# Fitting a minibinder to an IDEAL domain protein

The surface this binder covers is mostly helical, a stretch of leucines, methionines and a tyrosine interspersed with charged side chains. It belongs to an IDEAL domain-containing protein from Bacillaceae. All structures and binding changes here are computed, not measured.

The target, possibly one domain of the full protein: MIGKGVRTEMKKTANSRKRPDGDKRMAVLRLELDYELATLYEAMMENDEEKKKECKRRLEKLRQELMRLQV

The starting 94-residue minibinder: MSEKLEKLLDKLIELKKEFKENYSDPESASKTLKKIRKVQKKVIKEAKKSEDDPEAMKKVNYVIRSVQYTLWGYAMDALDASEAAKSKKKKKKQ

In silico complex, binder last:
């Protein structure tokens, strides 16, 4: 359903807190979250401090983006 | 909402609880994360069959969001604990 009709759906700026662009971005953020969580736990098992710090930064940014899109 | 979709959402909720119990053990938590990813994919696939049902879609989105926030929060707690333990090792001699 989402992939069909992106062009034909009504675009309304006034009431579009849930724009089609936002739904696509949410799907991307879910995938990024899954990736970063897996990478974080690999970094903890490997004791890779550089990876831990990078994953932490990325996860903090992902949280902010997820919160922004859901309002 | 279909019974299949409801059972999948219940499984996600159970796996979220499992992660809450094992988030500080990286090996166990990694396995639970893989289970959650697989079930989330099934939820999304099954939810497409119910796109016409706004209440079903609201519940699906709520559960997935709740799971994602829980995973994020507990994983960050695990990282903080890992950093605290490492800091103690650096300050202490063998």
């Amino acid at each position: 359903m989402i992939g069909k009709g992106v062009r034909t759906e009504m675009k309304k700026t006034a009431n579009s807190r849930k724009r089609p662009d936002g739904d696509k971005r949410m799907a991307v953020l879910r995938l990024e979250l899954d990736y970063e969580l897996a990478t974080l736990y690999e970094a903890m098992m490997e004791n890779d401090e550089e990876k831990k710090k990078e994953c932490k930064r990325r996860l903090e940014k992902l949280r902010q983006e997820l919160m922004r899109l859901q309002v | 909402m279909s019974e299949k979709l409801e059972k999948l959402l219940d499984k996600l909720i159970e796996l979220k609880k499992e992660f809450k119990e094992n988030y500080s053990d990286p090996e166990s938590a990694s396995k639970t994360l893989k289970k959650i990813r697989k079930v989330q994919k099934k939820v999304i696939k099954e939810a497409k069959k119910s796109e016409d049902d706004p209440e079903a879609m609201k519940k699906v989105n709520y559960v997935i969001r709740s799971v994602q926030y829980t995973l994020w929060g507990y994983a960050m707690d695990a990282l903080d604990a890992s950093e605290a333990a490492k800091s103690k090792k650096k300050k202490k001699k063998q």

Each candidate is compared with its parent sequence, the best design so far.

## Helix 2 and the middle of helix 3

The first candidate changes binder glutamate 27 to lysine, and the prediction flags little change in affinity. Either side chain only grazes target Met45 from helix 2, so reversing the charge probably has little to act on. Glu27 stays.

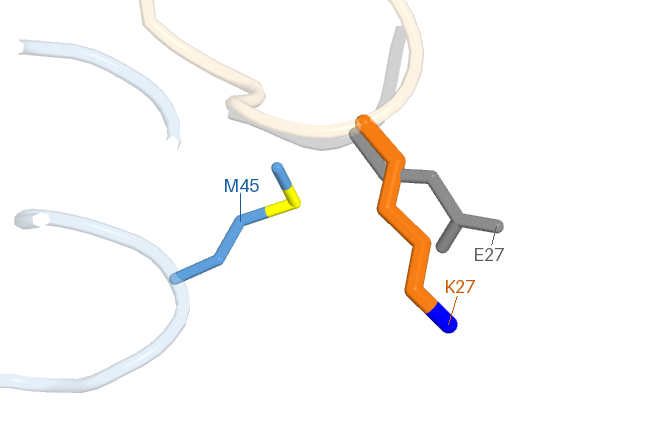
Glutamate 27 to lysine beside target Met45, with the old side chain gray, the new one orange and target residues blue. Throughout, dashed lines are the polar contacts of just the one model drawn; some don't hold up in repeat predictions, and the text doesn't count them.

With tryptophan 72 to isoleucine, in helix 3, the binder is predicted to associate far more readily. Tryptophan lies against target Leu59, Glu60 and Arg63 and hydrogen-bonds to the Leu59 backbone, whereas isoleucine sits against target Leu33 and Arg63. Contacts shift elsewhere too, with binder Ile44 reaching target Arg30. A compact hydrophobic side chain may let the helices seat better. This becomes the parent sequence.

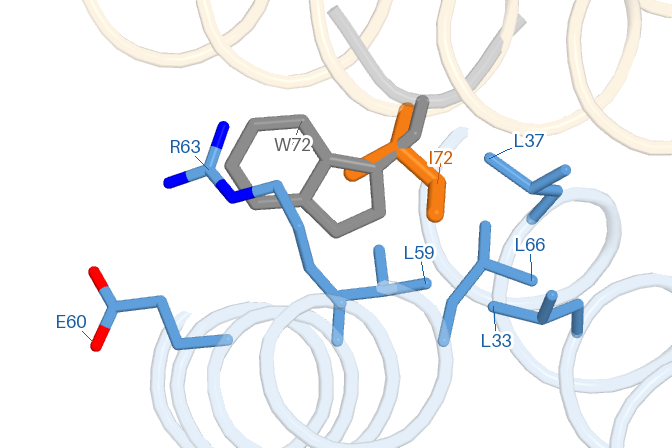
Tryptophan 72 to isoleucine among target Leu33, Leu59, Glu60 and Arg63.

Combining tyrosine 23 to leucine with isoleucine 72 to threonine gives what is expected to be a far worse binder. In the parent, loop residue Tyr23 makes a backbone hydrogen bond to target Tyr41, and Ile72 meets target Leu33 and Arg63. The variant cannot be placed reliably, so it is only a guess that threonine is too polar here. Neither mutation is kept.

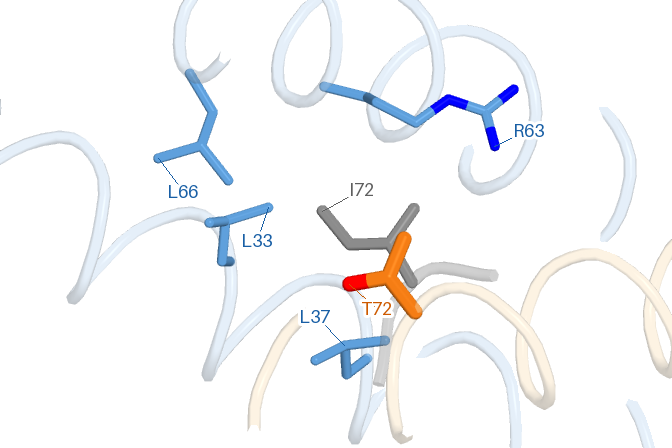
Isoleucine 72 to threonine, overlaid on the parent's pose, near target Leu33, Leu37, Arg63 and Leu66.

Next come alanine 29 to valine and leucine 79 to methionine, which I read as a large predicted loss for binding. Position 29, in helix 2, still touches target Tyr41, and position 79, in helix 3, still touches target Leu40, Lys52 and Lys56. Valine might crowd the tyrosine, but these contacts do not explain the drop. The parent stands.

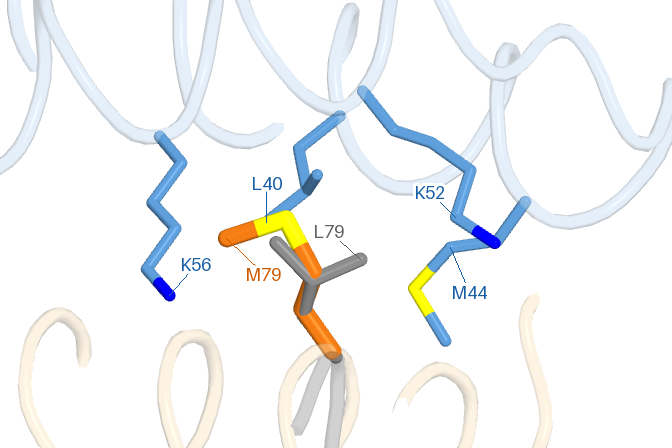
Leucine 79 to methionine among target Leu40, Met44, Lys52 and Lys56.

Where alanine 29 to leucine joins alanine 78 to lysine, modelled affinity falls steeply. Both alanines rest against target Tyr41 in the parent, and the variant has no dependable binding pose. There may be little room around that ring, though either mutation could be responsible. Both are discarded.

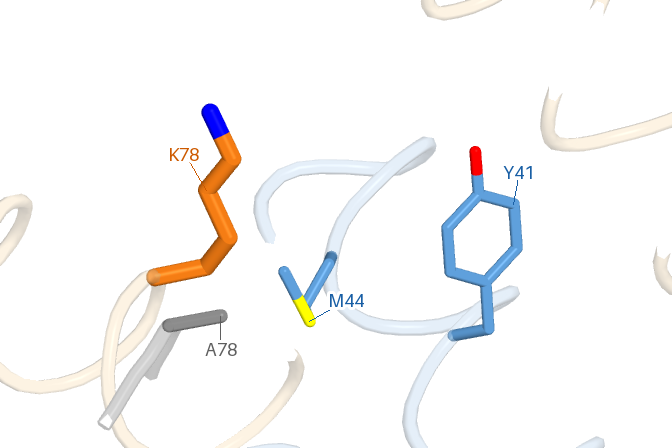
Alanine 78 to lysine beside target Tyr41 and Met44.

The computed effect of glutamate 27 to methionine plus leucine 79 to methionine is reduced target engagement. Both positions keep their neighbors, but binder Asn61 and Arg65 lose touch with target Val71. Met79 has now appeared in two rejected candidates, suggesting that branched leucine fits better, though neither isolates it.

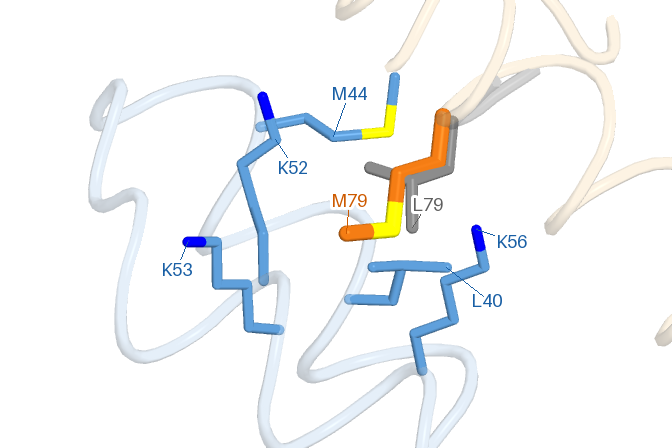
Leucine 79 to methionine with target Leu40, Met44, Lys52, Lys53 and Lys56.

Isoleucine 64 to threonine with isoleucine 72 to valine is flagged as a predicted affinity loss. Thr64, in helix 3, gains a hydrogen bond to target Arg30, but binder Ile44 loses its contact there. Val72 keeps target Arg63 and trades target Leu33 for Leu37, perhaps filling the space less well. Both isoleucines stay.

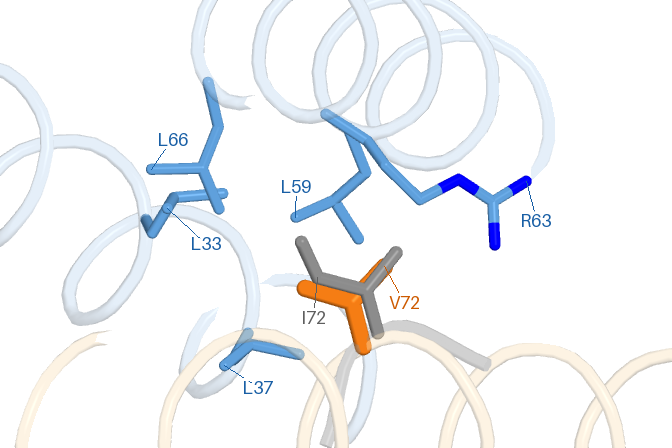
Isoleucine 72 to valine among target Leu33, Leu37, Leu59 and Arg63.

## Along helix 3 and its partner helix

With serine 82 to histidine and glutamate 83 to aspartate, the binder is expected to associate more readily. Ser82 only brushes target Met44 and Lys52, while histidine nestles against both, hydrogen-bonding to the lysine and the methionine's backbone. Asp83 remains near the like-charged target Glu49 but adds a salt bridge to Lys52. Either mutation could help secure this end of helix 3, and both enter the parent sequence.

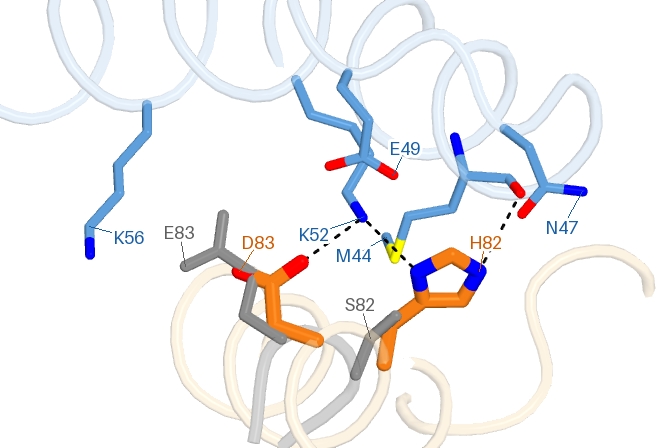
Serine 82 to histidine and glutamate 83 to aspartate near target Met44, Glu49 and Lys52.

Isoleucine 44 to glutamate, in helix 2, is probably neutral by the prediction. Glutamate keeps the contact with target Arg30 and adds a salt bridge, whose benefit may be offset by the cost of pulling charges out of water. Ile44 remains.

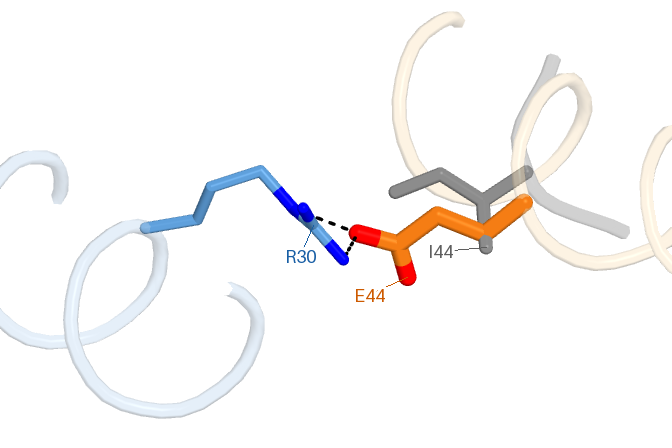
Isoleucine 44 to glutamate beside target Arg30.

The way I see it, arginine 37 to lysine with tyrosine 69 to leucine is a predicted gain for binding. In helix 2, Lys37 largely gives up the arginine's contact with target Asp34. In helix 3, Leu69 keeps target Leu66 and Met67, losing Arg63 and a hydrogen bond to the Met67 backbone, which binder Arg65 now supplies. Leucine plausibly suits this greasy patch, but the credit cannot be divided. Both mutations are carried forward.

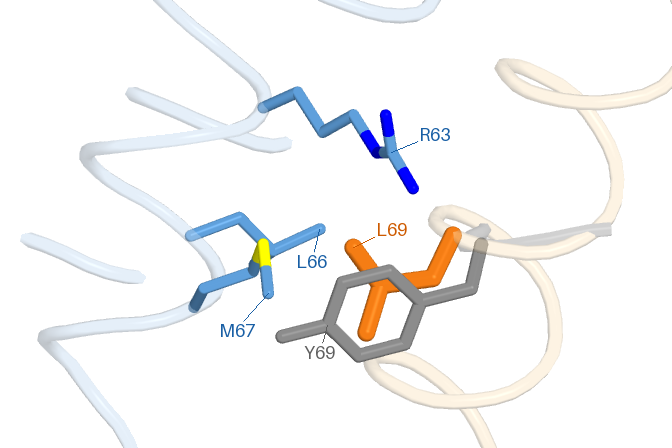
Tyrosine 69 to leucine beside target Arg63, Leu66 and Met67.

When the mutation is binder leucine 33 to tryptophan, computed affinity drops sharply. The leucine, in helix 2, lies against target Leu37 and Tyr41, while tryptophan meets Asp34, Leu37 and Ala38. Binder Phe19 and Ala75 also lose target Tyr41, suggesting that the bulky ring disrupts the cluster around it. The leucine is retained.

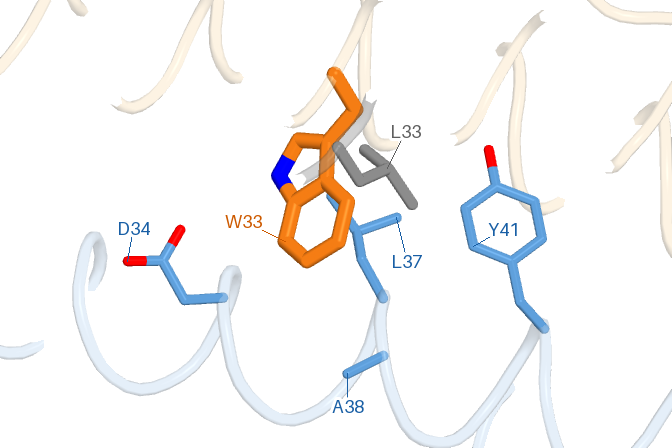
Binder leucine 33 to tryptophan among target Asp34, Leu37, Ala38 and Tyr41.

## The two ends of the interface

Asparagine 61 to lysine with serine 87 to alanine leaves modelled target engagement comparable to the parent's. Asn61 only skims target Asp23 and Met26, whereas lysine forms a salt bridge with Asp23 and touches target Val71. Position 87, far along helix 3, has no lasting target contact either way. Neither mutation is adopted.

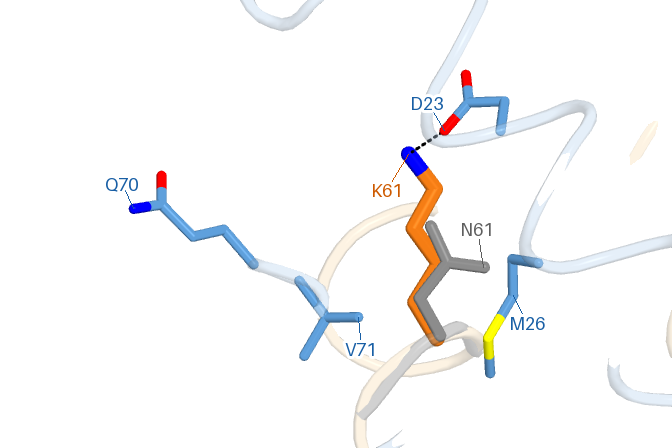
Asparagine 61 to lysine near target Asp23, Met26, Gln70 and Val71.

Lysine 86 to glutamine is flagged as making little difference to predicted affinity. A salt bridge with target Glu49 gives way to a hydrogen bond with Asn47 in a target loop, apparently an even trade. Lys86 stays.

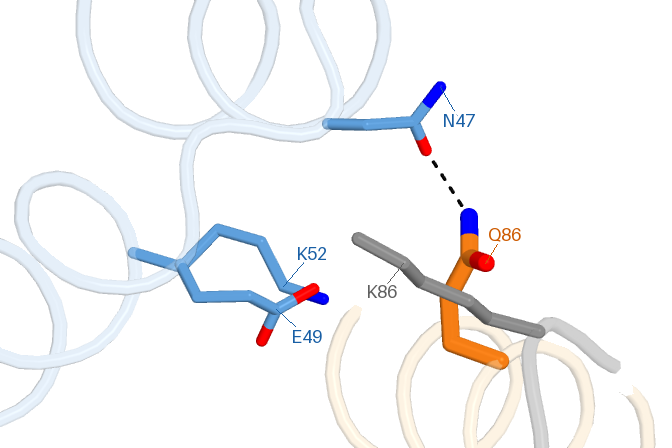
Lysine 86 to glutamine near target Asn47, Glu49 and Lys52.

With leucine 69 to glutamine and histidine 82 to glutamine, the binder is predicted to associate far less readily. No trustworthy pose emerges to explain why. A polar amide may suit target Leu66 and Met67 poorly, or glutamine may fail to reproduce the histidine's hold on target Met44 and Lys52. The parent is unchanged.

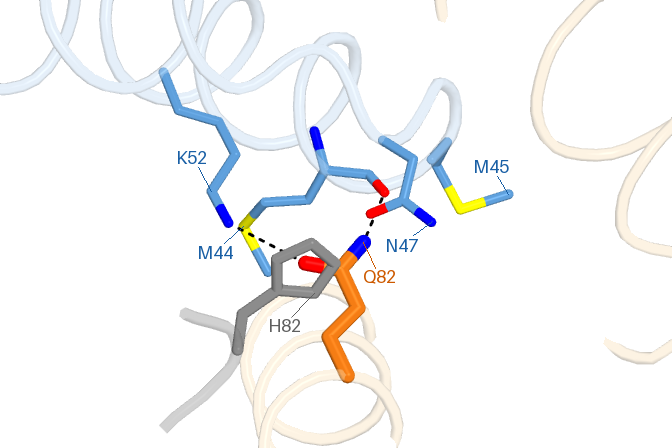
Histidine 82 to glutamine near target Met44, Met45, Asn47 and Lys52.

Isoleucine 44 to glutamate together with isoleucine 64 to methionine is expected to be a neutral change. The salt bridge to target Arg30 reappears, while Met64 only grazes target Met26, where isoleucine makes firmer contact. Small gains and losses may cancel, and the pair is set aside.

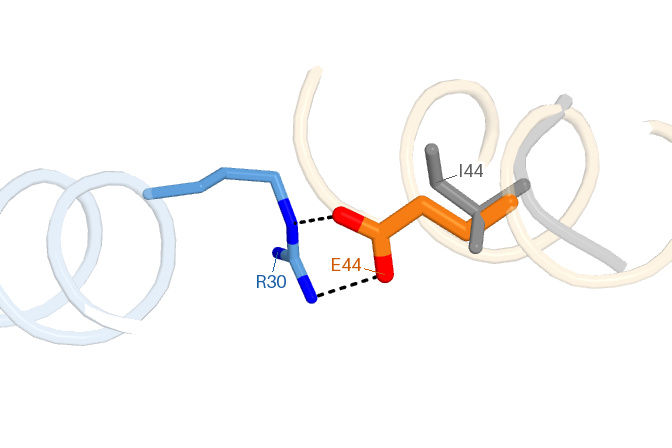
Isoleucine 44 to glutamate facing target Arg30.

As I see it, asparagine 61 to lysine alone is a non-event for predicted binding. Lysine again reaches target Asp23 and Val71, but a flexible salt bridge at the rim may be worth little in water. Asn61 stays.

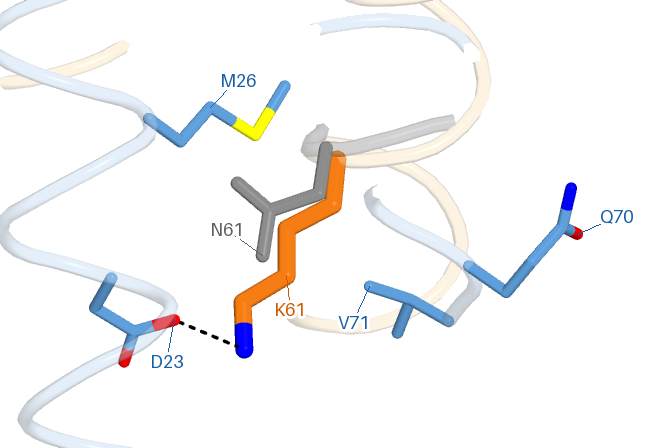
Asparagine 61 to lysine with target Asp23, Met26, Gln70 and Val71.

Where proline 26 to leucine accompanies glutamine 68 to methionine, modelled affinity is preserved. Binder Leu26 adds target Met44 to the proline's contacts with Tyr41 and Met45. Met68 keeps target Leu33 and spreads onto Met26, Leu29, Arg30 and Leu66, but sacrifices a hydrogen bond to target Asp34. That loss and others, including binder Ala75's contact with Tyr41, may offset the extra packing. Neither mutation is kept.

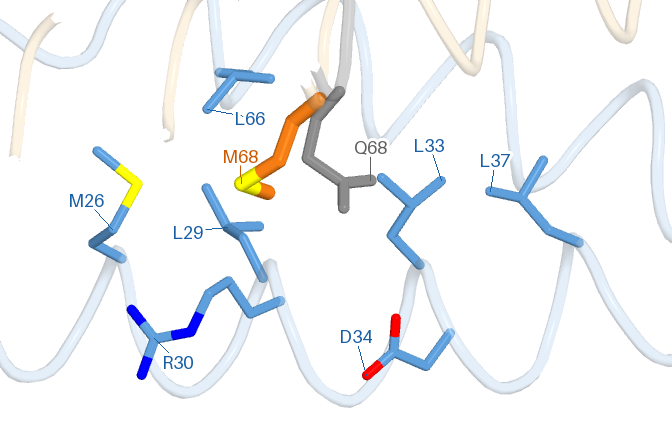
Glutamine 68 to methionine among target Met26, Leu29, Arg30, Leu33, Asp34 and Leu66.

## The whole interface

The best design carries tryptophan 72 to isoleucine, serine 82 to histidine, glutamate 83 to aspartate, arginine 37 to lysine and tyrosine 69 to leucine. It is predicted to bind far better than the start, with a confidently modelled interface.

Its sequence: MSEKLEKLLDKLIELKKEFKENYSDPESASKTLKKIKKVQKKVIKEAKKSEDDPEAMKKVNYVIRSVQLTLIGYAMDALDAHDAAKSKKKKKKQ

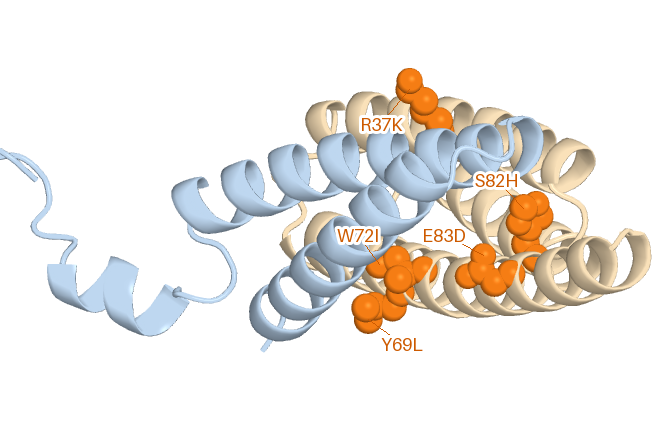
The final complex, with the target pale blue, the binder pale orange and side chains that differ from the start as orange spheres.

The predictions favor medium-sized hydrophobic side chains along helix 3. The clearest case is Ile72, against target Leu33 and Arg63. Paired mutations also support Leu69 against target Leu66 and Met67, and Leu79 against target Leu40. Farther along, they favor polar partners for target Lys52: a hydrogen-bonding His82 together with an acidic Asp83.

Around target Tyr41, the predictions favor keeping binder Leu33 and the small Ala29 and Ala78. They argue against extra bulk there, against tryptophan at 72 and, less certainly, against polar side chains at 69 or 72. Added salt bridges from positions 44 and 61 bring no clear computed benefit, so a close fit appears to matter more to this target than additional contacts.